Client: My target is the paired amphipathic helix protein Sin3a from Mucorales, possibly just one domain: MDITEEHTKVIKQKDALTFLDDVRSEFPDDNNKVYQEFIAIMVDFRTKEIGTKQVLERTMQLFMGHHSLIQNFLQFLPPGHVLQKPKDLHDSTCIEITTPSGDLIIVDSTRGIVE

The starting nanobody, numbered sequentially along the chain, is: QVQLVESGGGLVQAGGSLRLSCAASGRTSSIFFMGWFRQAQGKEREFVATIVVGDGLTYYTNSVKGRFTISRDDATNTVYLQMNSLKPEDTAIYYCAAEGLFPSEDSKGLNEPDYWGQGTQVTVSS

A model of the two together, with the target as the first chain:
Amino acid sequence: MDITEEHTKVIKQKDALTFLDDVRSEFPDDNNKVYQEFIAIMVDFRTKEIGTKQVLERTMQLFMGHHSLIQNFLQFLPPGHVLQKPKDLHDSTCIEITTPSGDLIIVDSTRGIVE
Amino acid sequence: QVQLVESGGGLVQAGGSLRLSCAASGRTSSIFFMGWFRQAQGKEREFVATIVVGDGLTYYTNSVKGRFTISRDDATNTVYLQMNSLKPEDTAIYYCAAEGLFPSEDSKGLNEPDYWGQGTQVTVSS
Repeated sequence: MDITEEHTKVIKQKDALTFLDDVRSEFPDDNNKVYQEFIAIMVDFRTKEIGTKQVLERTMQLFMGHHSLIQNFLQFLPPGHVLQKPKDLHDSTCIEITTPSGDLIIVDSTRGIVE
Repeated sequence: QVQLVESGGGLVQAGGSLRLSCAASGRTSSIFFMGWFRQAQGKEREFVATIVVGDGLTYYTNSVKGRFTISRDDATNTVYLQMNSLKPEDTAIYYCAAEGLFPSEDSKGLNEPDYWGQGTQVTVSS
């Protein structure tokens, strides 16, 4: 996997409406429950009730086990967040995120856990 | 980029109604939320209402629920805020805001809408 490929995806593919169609497609038989909960999380962010870390925590739990969806979601993180794969390549479900303040967040898409 | 132009503000008596408009132009395909914030003199800007582009879901702050209605015209990229049963405490500058799915954030990691209009004054007299 080429690191340039990850960078290109982040730059070229952000149509939020397309991502929301992906969410609905990933959970087709739940009467839009997951979709509506995701929107509620983002509304809480709009109202400043929660910040980016809380969005990550709640969204990772909501999308638990849906690796492709989680990967796409993480490409929307605000500027200054740096995504890296862990050095241990056999653990492909974990992504390290360095925040603008220098804090480290570890995302496990299989378990939906945020450190 | 995106430009937002508000209109419809003014002076109205308590119990009256106003309708605000916000027209978006430019690179609007990245917009996911369009909505309104307001700032009363001496107070911080606060969220009022937002609408999800596409499916039309709406969200309101509690103090305006049942009195204000947000709607959107997809053909013109225009959002409206119908304000009924207005109270003096609704007096504020109302700002249209447009946001992507993950807009920019401030230094505390909280939401900062990507685009703001110039604001329109709403004054409700008693």

How does it sit?

Consultant: All structures and binding effects here are computed, with nothing made or measured. The nanobody's CDR3 lays Leu101 and Phe102 into a hydrophobic patch that includes target Phe38, Met42, Phe73 and Phe76. CDR1 and CDR2 cover target Ile39 and Val43, while binder Glu99 forms a salt bridge with target Arg46.

Client: With that as the reference, what about F32L and V52Y?

Consultant: The pair is predicted to be neutral. In CDR1, Leu32 trades target Ile39 for Ala16. In CDR2, Tyr52 reaches target Leu20 and hydrogen-bonds to Tyr35, but binder Asp55 loses its own bond to that tyrosine. Gains and losses may cancel.

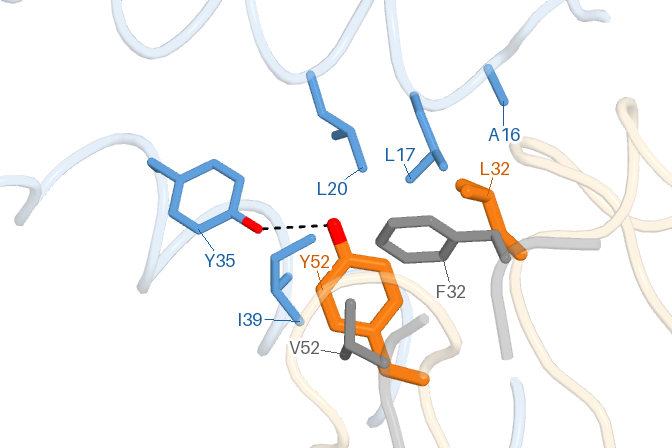
F32L and V52Y near target Leu20, Tyr35 and Ile39, with old side chains gray, new ones orange and target residues blue. In every panel, a dashed line is a polar contact in that particular model; the text goes by what most predictions agree on, which may be fewer bonds.

Client: And F32G with F33L?

Consultant: Predicted binding is weaker, and the candidate has no reliable pose. The original rings cover target Leu17, Leu20, Ile39, Met42 and Val43, so smaller residues probably leave hydrophobic surface exposed.

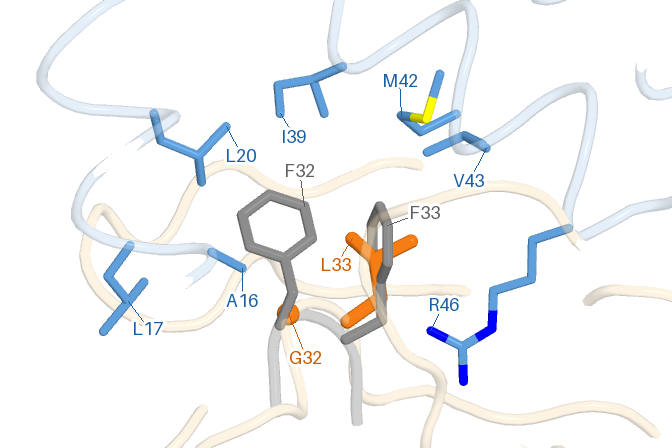
F32G and F33L beside target Leu17, Leu20, Met42 and Val43.

Client: How about F32Y and N111G?

Consultant: The calculation disfavors them, leaving the placement uncertain. Tyrosine could bring a hydroxyl against the target's leucines, while glycine removes a CDR3 side chain resting on target Phe45 and Arg46. Either might be responsible.

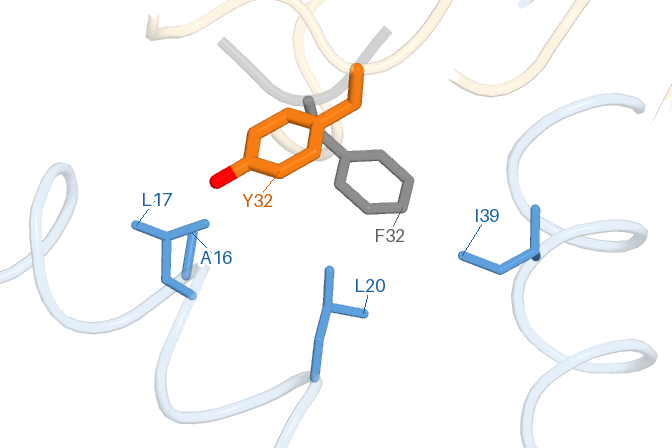
F32Y near target Leu17, Leu20 and Ile39.

Client: What do Y59F and E99L do?

Consultant: Predicted affinity increases, making this the reference. In CDR2, Phe59 keeps target Ile39 and Val43 and adds Ala40, a nonpolar surface that plausibly suits a ring without a hydroxyl. Leu99 gives up the salt bridge but still lies against target Arg46. The pose shifts and some CDR3 hydrogen bonds disappear, so the credit is hard to assign.

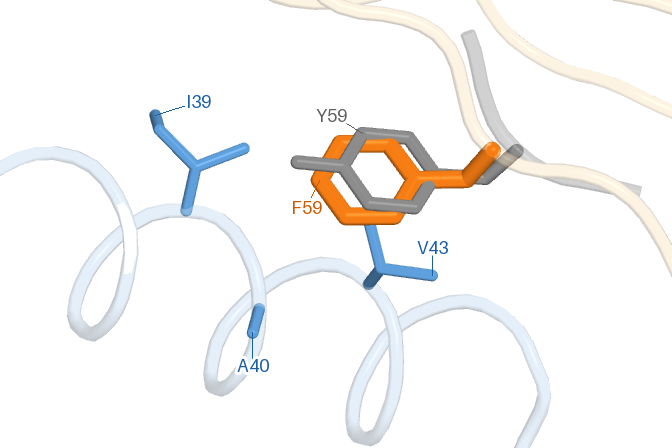
Y59F against target Ile39, Ala40 and Val43.

Client: Next, D55G with N111S?

Consultant: Predicted binding is essentially unchanged, so the reference stays. Gly55 forfeits a salt bridge to target Arg24 and a hydrogen bond to Tyr35, and neither residue at binder position 111 makes lasting contact. New CDR1 contacts with target Ala16 and Phe19 may compensate.

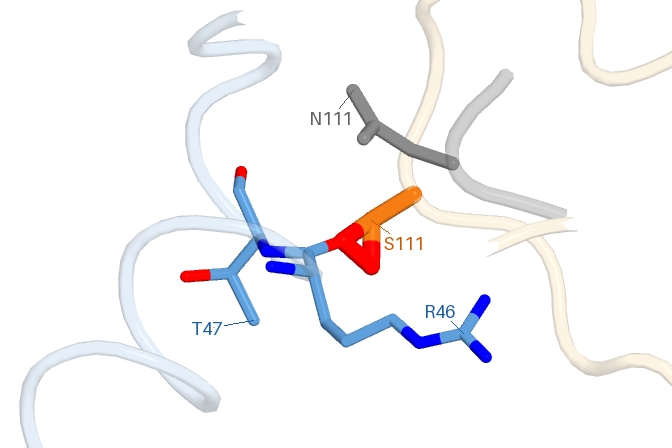
N111S near target Arg46 and Thr47, with the old binder laid onto the new pose.

Client: Does L101W change anything?

Consultant: It is predicted to be deleterious. Leu101 touches target Met42, Phe73 and Phe76; tryptophan keeps only Phe76 of those and meets Ala16 and Phe38 as the pose shifts. The larger ring may fit the patch less well.

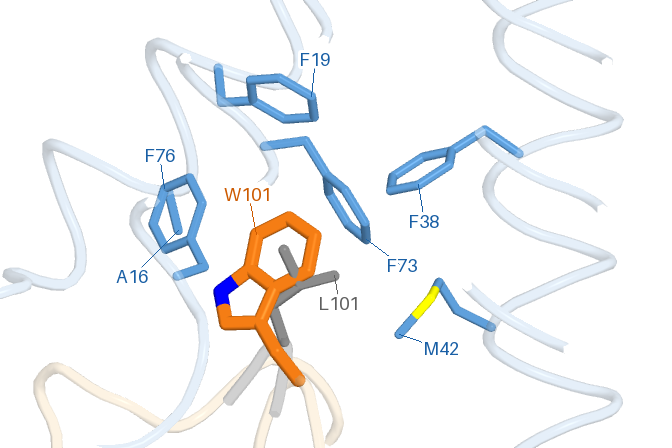
L101W among target Ala16, Phe38, Met42, Phe73 and Phe76.

Client: What about L99V and E112T?

Consultant: Predicted affinity decreases sharply, and no dependable pose emerges. Valine may be too short to match Leu99 against target Arg46. Binder Glu112 has no stable target contact in the reference, but its replacement could still alter the loop.

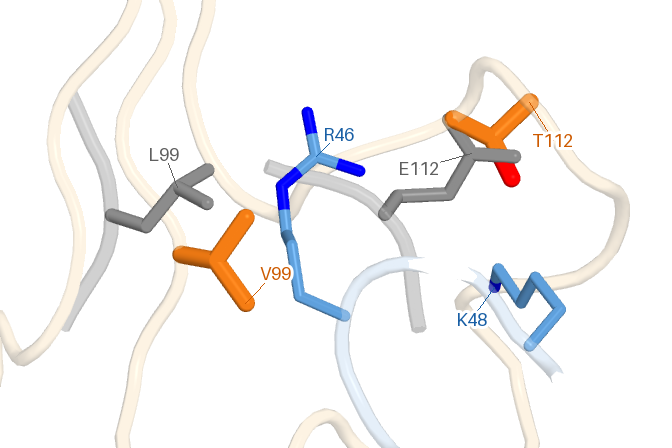
L99V and E112T near target Arg46 and Lys48.

Client: And L99E with F102P?

Consultant: These are strongly disfavored by the calculation, with no convincing pose. Phe102 contacts target Phe45, Phe73, Phe76, Leu77 and Pro78, and its backbone hydrogen-bonds to Arg46. Proline removes the aromatic ring and constrains that backbone. It is the likelier cause, since the starting design accommodates Glu99.

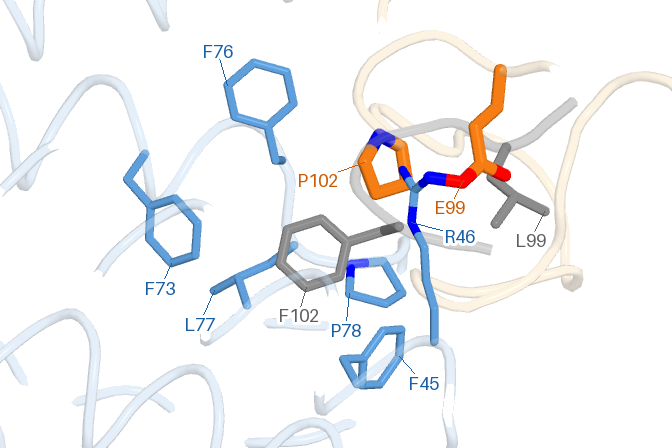
F102P and L99E near target Phe45, Arg46, Phe73 and Phe76.

Client: How do V52I and L101N fare?

Consultant: Predicted binding is much weaker, and the pose is unresolved. Binder Val52 only grazes target Tyr35 and Ile39, whereas Leu101 sits in the hydrophobic patch. A polar amide there seems costly, though the mutations are not separated.

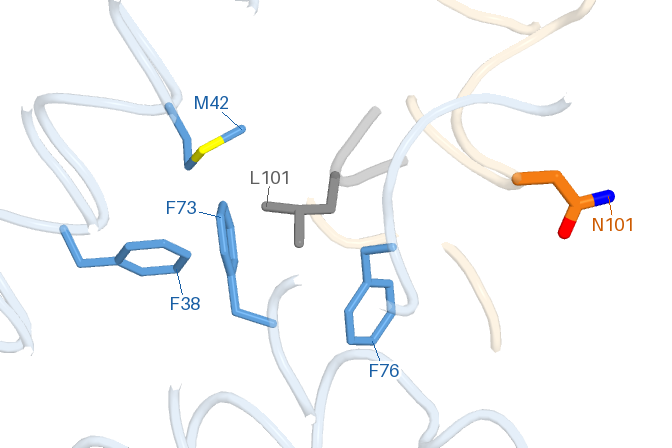
L101N near target Met42, Phe73 and Phe76, with the variant laid onto the earlier pose.

Client: Then F59L and F102I?

Consultant: The pair is predicted to be highly deleterious, again without a trustworthy pose. Both remain hydrophobic, but the flat rings against target Ile39 and Val43 and among the target's phenylalanines are gone. Shape probably matters at one or both sites.

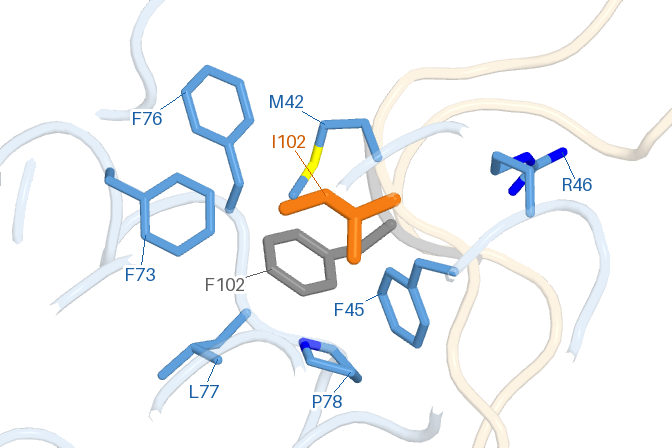
F102I near target Phe45, Phe73, Phe76 and Leu77.

Client: What happens with S104D and E105Y?

Consultant: The calculation favors this candidate, and it becomes the reference. Binder Glu105 only brushes target Pro79, whereas Tyr105 lies across Leu77, Pro78 and Pro79. Aromatic rings pair well with prolines, and binder position 104 makes no persistent contact either way, so tyrosine is the likelier contributor.

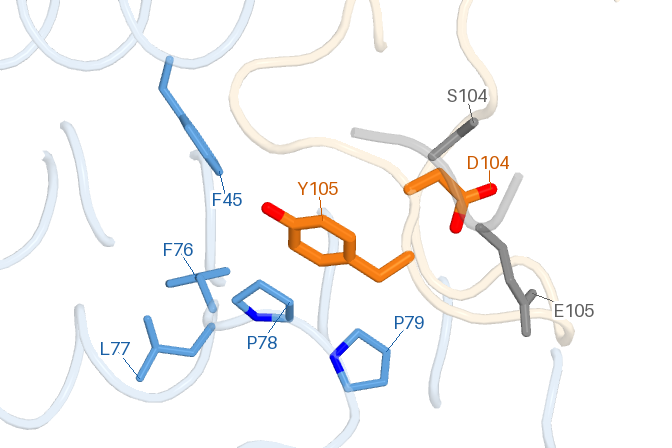
E105Y and S104D near target Leu77, Pro78 and Pro79.

Client: And N111D alone?

Consultant: It is predicted to be neutral and is not kept. Asp111 comes just within reach of target Lys48, where asparagine has no regular partner. Elsewhere, binder Asp104 meets target Lys9, while binder Asp55 loses its salt bridge.

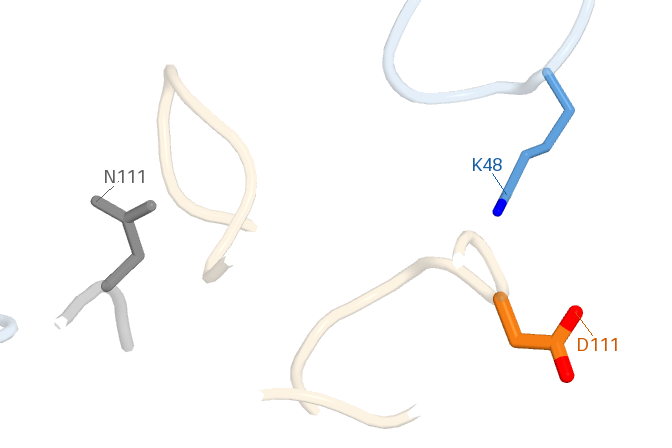
N111D near target Lys48, with the old binder laid onto the new pose.

Client: What about L99I with G109S?

Consultant: Predicted affinity decreases. Ile99 still touches target Arg46, and binder position 109 stays free of lasting contacts. The salt bridge from binder Asp55 disappears, but that also happens in neutral candidates, so the contacts leave this unexplained.

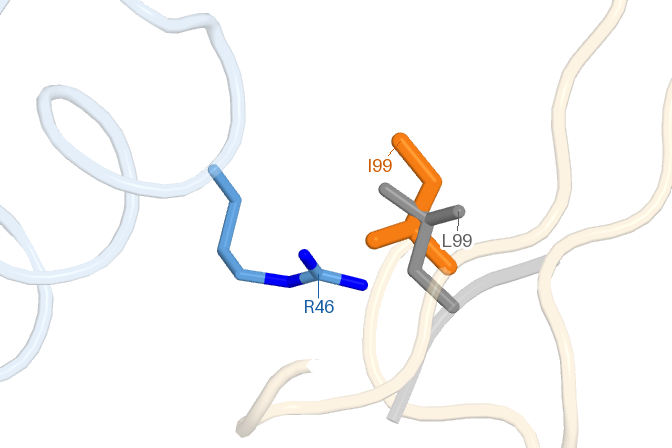
L99I beside target Arg46.

Client: How does G100K do?

Consultant: It is predicted to be beneficial and gives a new reference. Lys100 retains glycine's backbone hydrogen bond to target Arg46 and extends its long side chain against Gln13. Binder Asn111 also gains hydrogen bonds to target Arg46 and the Phe45 backbone, so the benefit may be partly indirect.

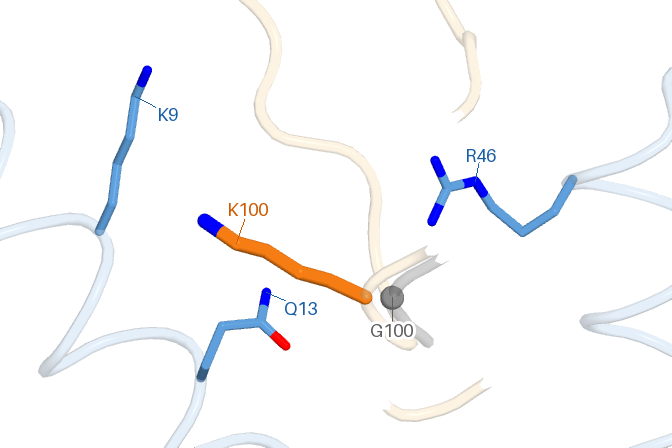
G100K with target Lys9, Gln13 and Arg46.

Client: And D55L?

Consultant: Predicted binding is weaker. Leucine rests on target Tyr35 but can neither hydrogen-bond to it nor pair with Arg24. Since glycine is tolerated in an earlier pair, nonpolar bulk at this polar site may matter as well as the lost bonds.

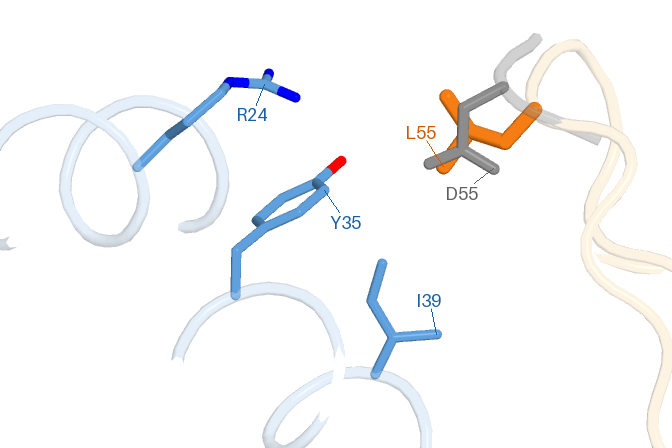
D55L near target Arg24, Tyr35 and Ile39.

Client: Which design comes out best overall?

Consultant: The one carrying Y59F, E99L, G100K, S104D and E105Y. It has a confidently modelled interface and far stronger predicted binding than the start: QVQLVESGGGLVQAGGSLRLSCAASGRTSSIFFMGWFRQAQGKEREFVATIVVGDGLTFYTNSVKGRFTISRDDATNTVYLQMNSLKPEDTAIYYCAALKLFPDYDSKGLNEPDYWGQGTQVTVSS

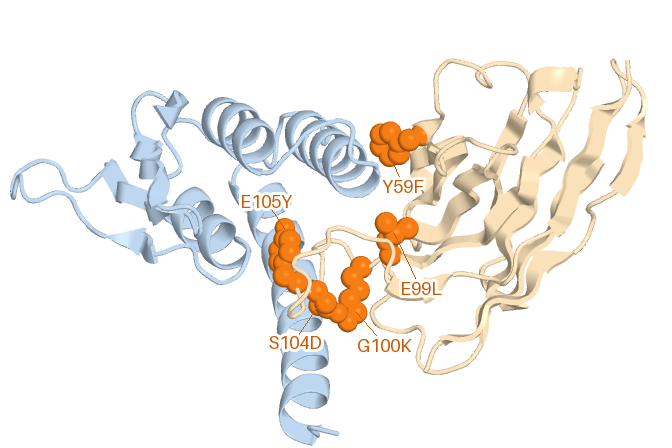
The final complex, with the target pale blue, the binder pale orange and side chains that differ from the start as orange spheres.

Client: So what does this target want?

Consultant: The predictions favor a hydrophobic center, with binder Leu101 and Phe102 in the patch around target Met42, Phe73 and Phe76. They favor phenylalanines at binder positions 32, 33 and 59 over the target's Leu20, Ile39 and Val43, and Tyr105 on its Pro78 and Pro79. Around target Arg46, the preferred binder has Leu99 for packing, Lys100 and Asn111 for hydrogen bonds and Asp114 for a salt bridge. Binder Asp55 suits target Arg24 and Tyr35.

They argue against tryptophan at binder position 101 and leucine at 55. With less certainty, because the evidence comes from paired mutations, they also argue against a polar residue at 101, valine or isoleucine at 99, shrinking both CDR1 rings and losing the ring at 102.